Side-chain replacements in an antibody Fv modelled against an Olivibacter HMA domain

A glutamate on a loop, within reach of both antibody chains, was the most distinctive residue of this site on an HMA domain-containing protein from Olivibacter. The site also included a second loop and a helical surface bearing leucine and phenylalanine. Nothing was measured in a laboratory: a model predicted the structures, and its assessment of each interface decided the outcomes.

Target sequence: METLKFKTSLDTTSALKVIDPLLKGIEGLKKWTVDFDSIYNLLIVEGVGLCASEIVHCLQFAGFKVVRLYEEG

Starting Fv: VH: QVQLVESGGGSVQPGRSLRLSCEASGFTLSDYSMHWVRQPPGKGLEWVSSIDAILGTTAYADSVKGRFTISRDNARNSLYLQMNSLRLEDTAFYYCAKTGGPYATVGARFDYWGQGTLVTVSS VL: QSVLTQPPSASGTPGQRVTISCSGSSSNFGDSHFYWYQQLPGTAPKLLIYRNNNRPSGVPDRFSGSRSGTSASLAISGLRSEDEADYYCAAYDFSLNAGTVFGTGTKVTVL

A model of the two together, with the target as the first chain:
């Protein structure tokens, strides 16, 4: 199980409705949340064998800004 | 039982058009991302075009952009490839392909393939 | 256009282990997953390996996949005459010309 974090332009609940089916279509993705209280509109994704580039590409196609955030590691 | 059957191939002169069809059975075509992949006789595989299940977004290889159009008809459970301004280098077997699950947008996972239909472009 | 490079051929005797490499540029493929396809003579391709190292139902466990960086490898252990085929890797290119890329292909011959 791995966790990926992204800075995004996801700043409304209607944006979450748009991305929900897109993220559900990503193989290995188990759950996701968005923290609107974060200055990043932080998207947190958990899953198995995740490809960050796929998640970025998917959200960009839907018209959202997204950048992967790396933790020290 | 998942089946994909391509049709519409044939011999045409350069500059002409063909429309390929791929009839799906055993699943609802519009629930899945669908793809066209071609293979010149005796050569390797080349991805041609995809249509996304969720957004309906289309993508094309650079070699066919502006000439080929992928589309689908939900009532007929069919995928199409409209090929305009055909060139000699478009000669190939054309396969349609399906992902194995309702995966949304991108990837190289093609779980089911049709038998292919031959397009020959020659003068 | 981006490329996934494979050796053009590989061979072995029955029972041997054969490996096929597949490599691409990190700028195009990054953390993309790798897929493998078998194409028997005169037939459509068949998915052998998905997401680097998973086998679909019905694919024997003598086929295995692995990944290191932007390089992938297919291994065929216990080589059989029916494994004589063309093998293609594939990955999604996430660069400016986004799309699926197939490898250059490897013909496996069983001696």
């Amino acid at each position: 199980m791995e966790t990926l974090k992204f800075k995004t332009s996801l700043d409304t609940t209607s944006a979450l409705k748009v991305i929900d089916p897109l993220l559900k279509g990503i193989e290995g993705l188990k759950k996701w949340t968005v923290d609107f209280d974060s200055i990043y509109n932080l998207l947190i994704v958990e899953g198995v064998g995740l490809c960050a580039s796929e998640i970025v590409h998917c959200l960009q196609f839907a018209g959202f800004k997204v950048v992967r955030l790396y933790e020290e590691g | 039982q998942v089946q994909l059957v391509e049709s519409g191939g044939g011999s045409v002169q350069p500059g002409r058009s063909l429309r390929l069809s791929c009839e799906a059975s055993g699943f609802t075509l519009s629930d899945y991302s669908m793809h066209w992949v071609r293979q010149p006789p005796g050569k390797g595989l080349e991805w041609v075009s995809s249509i996304d299940a969720i957004l309906g977004t289309t993508a094309y290889a650079d070699s066919v952009k502006g000439r080929f159009t992928i589309s689908r008809d939900n009532a007929r459970n069919s995928l199409y490839l409209q090929m305009n301004s055909l060139r000699l280098e478009d000669t190939a077997f054309y396969y349609c392909a399906k992902t194995g699950g309702p995966y949304a947008t991108v990837g190289a996972r093609f779980d089911y393939w049709g038998q292919g239909t031959l397009v020959t472009v020659s003068s | 256009q981006s490329v996934l490079t494979q050796p053009p051929s590989a061979s072995g005797t029955p029972g041997q282990r054969v490996t096929i490499s597949c490599s691409g540029s990190s700028s195009n493929f990054g953390d993309s997953h790798f897929y493998w396809y078998q194409q028997l003579p005169g037939t459509a391709p068949k998915l052998l390996i998905y997401r680097n190292n998973n086998r679909p139902s019905g694919v024997p466990d003598r086929f295995s996949g692995s990944r290191s960086g932007t390089s992938a490898s297919l291994a065929i252990s216990g080589l059989r005459s029916e494994d004589e085929a063309d093998y293609y890797c594939a990955a999604y290119d996430f660069s400016l010309n986004a799309g699926t890329v197939f490898g250059t292909g490897t013909k496996v011959t069983v001696l």

Binder residues are marked HC (heavy chain) or LC (light chain), and unmarked residues belong to the target. Numbering is sequential along each chain. Each trial modified the incumbent, the best design up to that point, and was compared with it.

Trial 1, HC L55G, removed a CDR-H2 side chain that rested against L22, F61 and A62. The variant ranked far lower and could not be placed reliably on the target. Glycine probably left this hydrophobic patch uncovered.

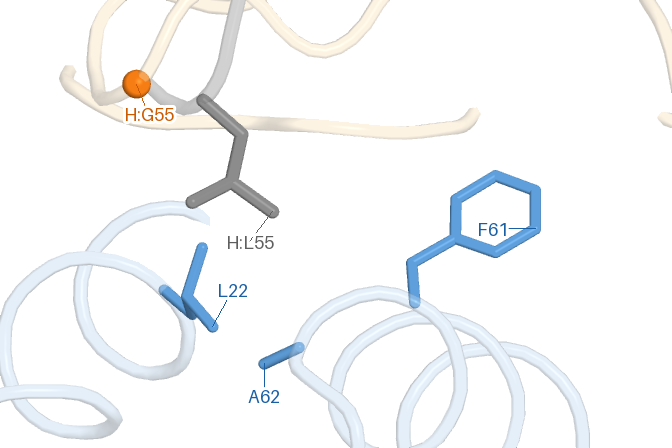
HC L55G beside L22, F61 and A62, with the old side chain gray, the new residue orange and target residues blue. Here and below, any dashes link polar atoms that lie close in one sampled model; a bond that most other predictions lack is treated as absent in the text.

In trial 2, LC D31S shortened a CDR-L1 aspartate that touched C51 and hydrogen-bonded to S53 and the backbone of A52 and S53. Predicted affinity fell sharply. No dependable complex emerged, but serine presumably lacked the reach and charge to engage the start of this helix.

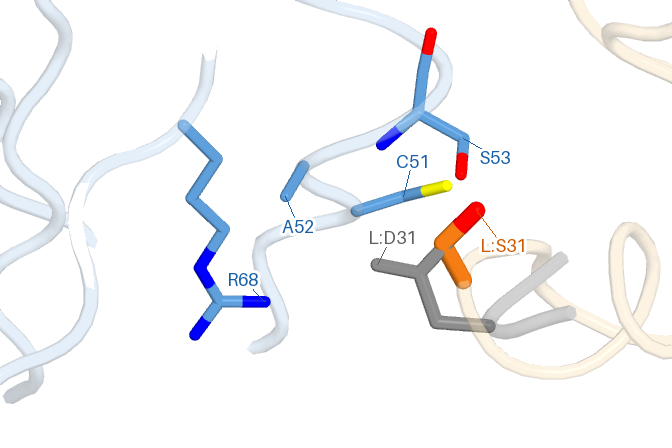
LC D31S, overlaid on the earlier pose, with C51, A52, S53 and R68.

Trial 3 made LC R51Y in CDR-L2, where arginine formed a salt bridge with E27 and hydrogen bonds to the V48 and G49 backbone. This was a much poorer predicted binder, with an uncertain placement. A neutral ring probably could not serve both the carboxylate and the backbone carbonyls.

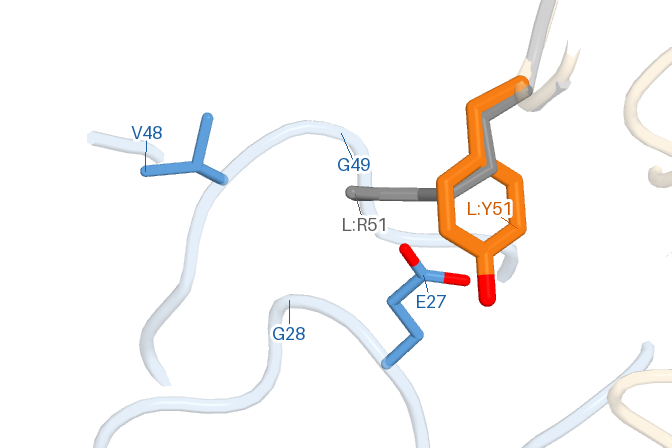
LC R51Y, overlaid on the earlier pose, with E27, G28, V48 and G49.

Trial 4 combined HC L55F + HC Y103E + HC R109M. The leucine lay on the hydrophobic patch, while both CDR-H3 residues touched E27, the arginine through a salt bridge. The set was predicted to be severely damaging, and its binding mode was unresolved. Trading positive for negative charge near E27 was a plausible cause, though not an isolated one.

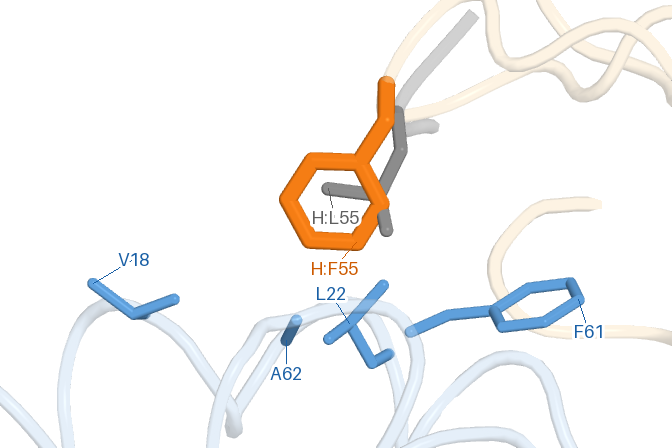
HC L55F, overlaid on the earlier pose, with V18, L22, F61 and A62.

Trial 5, HC Y103K + HC R109S + LC Y92N, changed the same E27 partners and a CDR-L3 tyrosine hydrogen-bonded to H57. It ranked far lower and gave no trustworthy geometry. The lysine may have been poorly placed to stand in for arginine, although any of the replacements could have contributed.

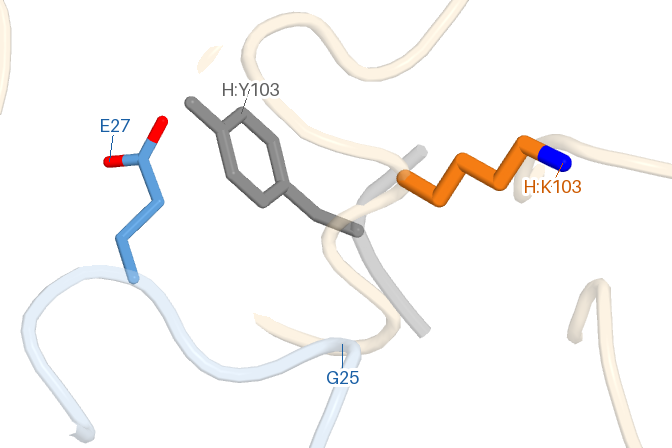
HC Y103K with G25 and E27.

Trial 6 applied HC A104P + LC R51Y + LC F94L. The alanine shared a backbone hydrogen bond with G25, the arginine paired with E27, and the phenylalanine covered C51, S53, E54 and H57. A much weaker binder was expected, and its contacts could not be assigned. The arginine replacement, already damaging alone, may have sufficed.

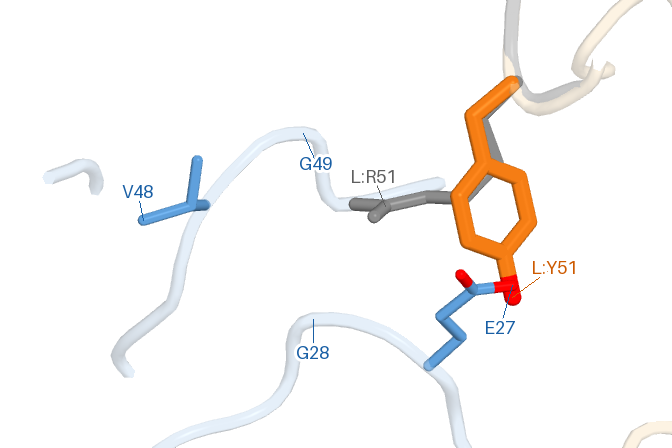
LC R51Y, superposed on the earlier pose, with E27, G28, V48 and G49.

In trial 7, HC A108M enlarged a CDR-H3 residue with no persistent target contact. The variant ranked higher and succeeded the starting design as incumbent. Methionine made no lasting contact either, so the contacts did not explain the gain.

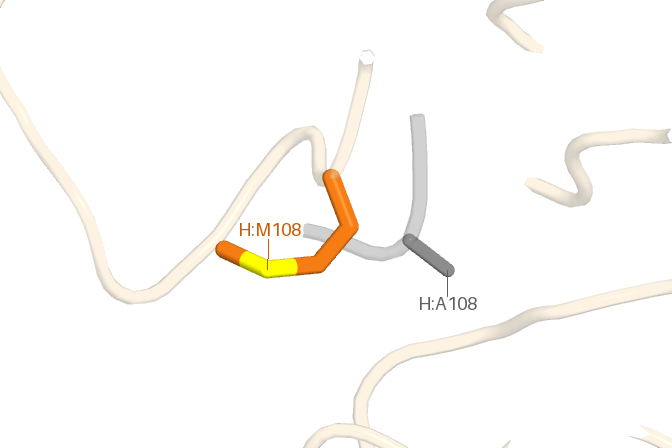
HC A108M, with no target residue near enough to draw.

Trial 8 introduced HC T99L + HC T105I + LC T100G into the CDR3 loops. Of these threonines, only HC T105 consistently met the target, hydrogen-bonding to H57. Predicted affinity rose, and all were carried forward. HC I105 settled against L22, C58 and F61, while the other new residues stayed out of regular contact. Among other shifts, HC Y103 took over P21 from HC I54, LC R51 reached the E27 backbone, and LC Y92 lost its hydrogen bond. Better hydrophobic coverage was a likely contributor, but was not tested separately.

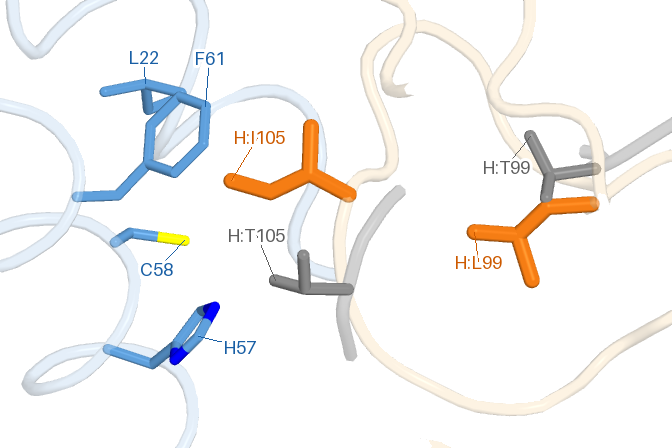
HC T105I and HC T99L with L22, H57, C58 and F61.

Trial 9, LC F94G, removed the CDR-L3 ring lying across S53, E54 and H57. The replacement was predicted to be highly damaging, and no reliable arrangement was found. Lost packing on the helix, perhaps with a looser loop, was the probable cause.

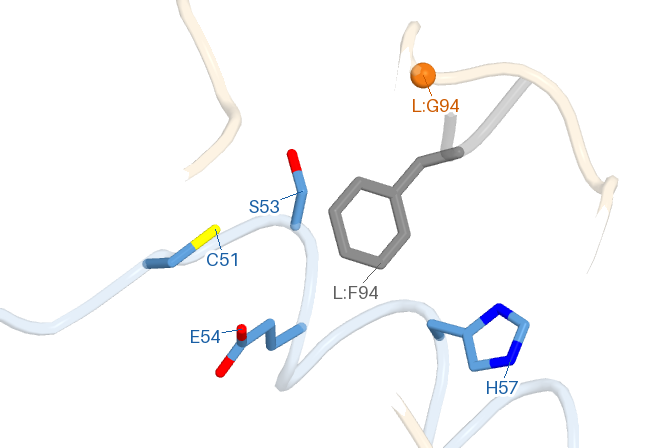
LC F94G, overlaid on the earlier pose, with C51, S53, E54 and H57.

Trial 10 made HC I105Y at the contact with L22, C58 and F61. The design ranked far lower. Tyrosine nevertheless kept those partners, adding H57 and a backbone hydrogen bond to G25, while HC D52 lost F61 and HC Y103 lost P21. The contacts gave no clear explanation, though the bulkier, more polar side chain may have disturbed the fit.

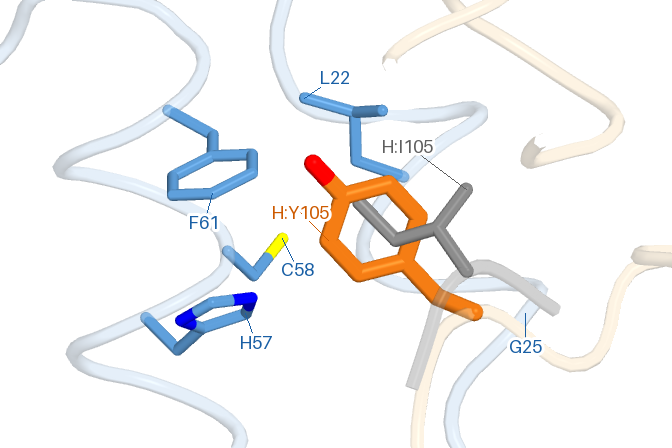
HC I105Y with L22, G25, H57, C58 and F61.

Trial 11 repeated LC R51Y, with the arginine now touching E27 and hydrogen-bonding to the backbone of E27, V48 and G49. The result was a poorer predicted binder, though less markedly than in trial 3. Tyrosine still leaned on E27 but made none of those bonds, which probably explained the loss.

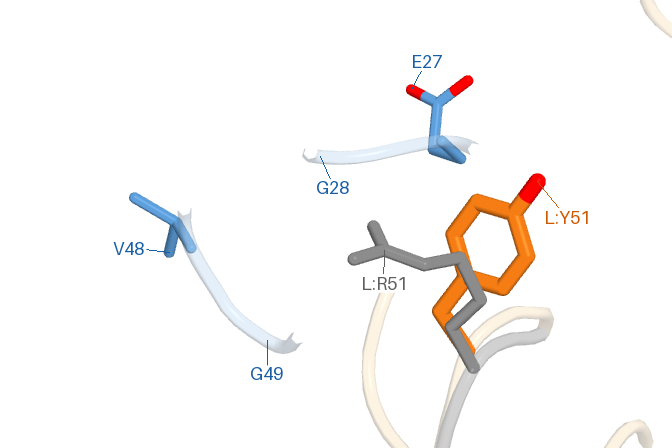
LC R51Y with E27, G28, V48 and G49.

Trial 12, HC R109Y + LC D31E + LC Y35R, altered a salt bridge to E27, the aspartate bonded to A52 and S53, and a CDR-L1 tyrosine that grazed E54. Predicted affinity fell steeply, leaving the complex ill defined. The missing charge pair and the longer acid were both possible causes.

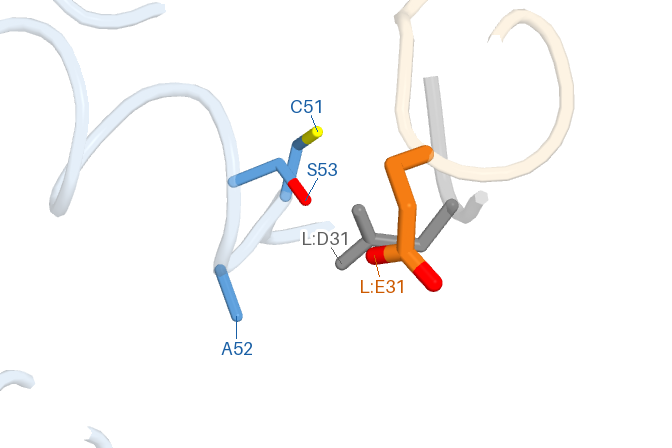
LC D31E with C51, A52 and S53.

In trial 13, LC S32Y replaced a CDR-L1 serine that only brushed C51. The variant was expected to be a far weaker binder and had no convincing placement. A large ring may have crowded the neighbouring contacts of LC D31 and LC H33.

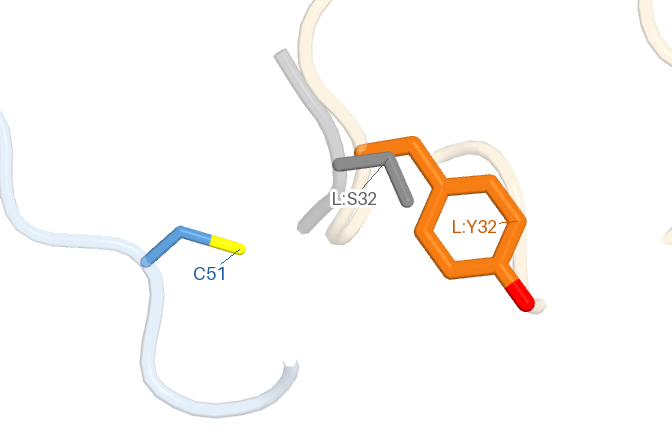
LC S32Y with C51.

Trial 14 combined HC L55V + HC Y103F + HC G107R, at residues that respectively touched F61, touched P21 and skimmed E54. It ranked well below the incumbent. The arginine gained a salt bridge to E27 and a hydrogen bond to the G25 backbone, but the valine and phenylalanine made only glancing contacts, and HC I105 lost L22. Poorer hydrophobic packing apparently outweighed the new polar bonds.

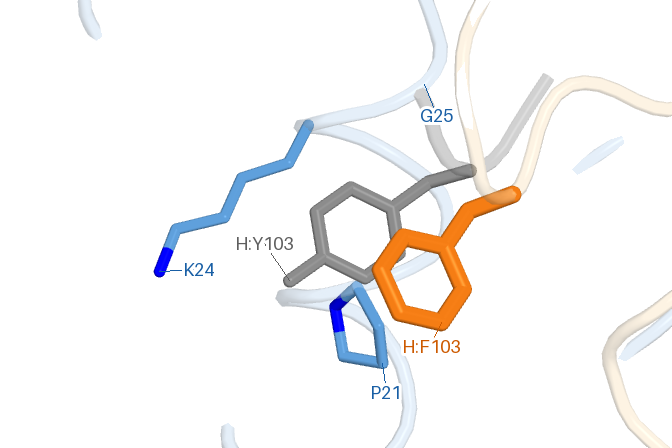
HC Y103F with P21, K24 and G25.

Trial 15, HC G101Y, placed a ring at a CDR-H3 position without regular target contact. The replacement was predicted to be advantageous and was retained. Tyrosine lay along G25, I26 and E27, and covering this loop probably more than repaid the loss of contact between HC Y103 and P21.

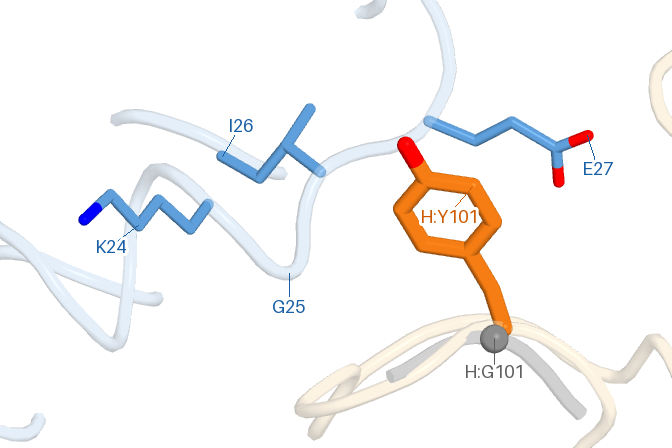
HC G101Y with K24, G25, I26 and E27.

Trial 16, HC Y101F + LC Y92N + LC N97Q, changed that tyrosine, the CDR-L3 tyrosine on H57 and an asparagine with no steady partner. This better predicted binder became the incumbent. Phenylalanine kept G25, I26 and E27, suggesting that the hydroxyl was dispensable. LC N92 no longer held H57, which LC Q97 just reached, and the source of the gain remained unclear.

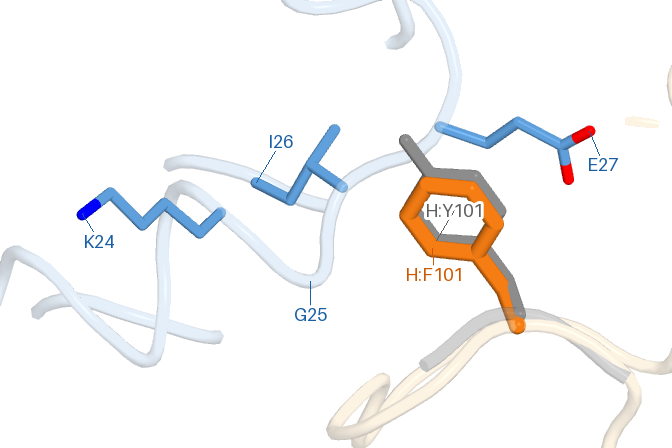
HC Y101F with K24, G25, I26 and E27.

Trial 17, HC F101L + HC I105Y + HC F110M, replaced the ring on the E27 loop, the isoleucine on the hydrophobic patch and a CDR-H3 residue lacking stable contact. Predicted affinity fell greatly. Leucine retained only E27, and tyrosine left L22 and F61 while reaching G25, E54 and H57. HC L55 and HC V106 also lost their helical contacts, so reduced packing on both loop and helix was the likely reason.

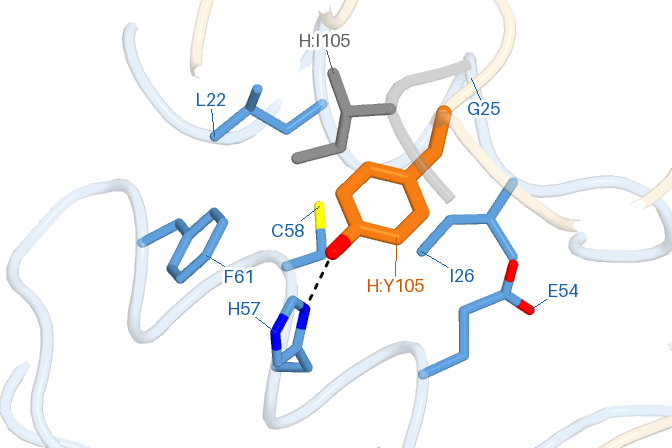
HC I105Y with L22, G25, I26, E54, H57, C58 and F61.

The best design overall came from trial 16. It carried HC T99L + HC G101F + HC T105I + HC A108M + LC Y92N + LC N97Q + LC T100G, ranked far higher than the start and had a confidently predicted interface.

Final Fv: VH: QVQLVESGGGSVQPGRSLRLSCEASGFTLSDYSMHWVRQPPGKGLEWVSSIDAILGTTAYADSVKGRFTISRDNARNSLYLQMNSLRLEDTAFYYCAKLGFPYAIVGMRFDYWGQGTLVTVSS VL: QSVLTQPPSASGTPGQRVTISCSGSSSNFGDSHFYWYQQLPGTAPKLLIYRNNNRPSGVPDRFSGSRSGTSASLAISGLRSEDEADYYCAANDFSLQAGGVFGTGTKVTVL

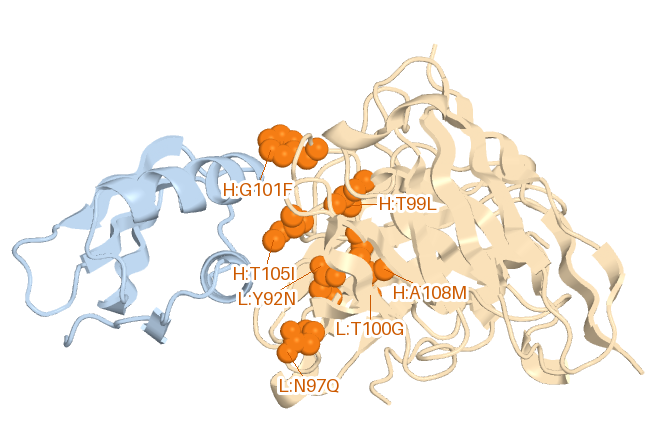
The final complex, with the target pale blue, the binder pale orange and side chains differing from the start as orange spheres.

Overall, the predictions favored aliphatic side chains on the patch formed by L22, C58 and F61, namely isoleucine at HC 105 and leucine at HC 55. They favored an aromatic ring at HC 101 over G25 to E27, and phenylalanine at LC 94 against S53, E54 and H57. The preferred polar contacts came from arginines at LC 51 and HC 109 around E27, the former also bonding to loop backbone, and from aspartate at LC 31 beside A52 and S53. The predictions argued against glycine at HC 55 or LC 94, tyrosine at HC 105, LC 32 or LC 51, serine at LC 31, and combinations that added polar bonds at the expense of hydrophobic packing.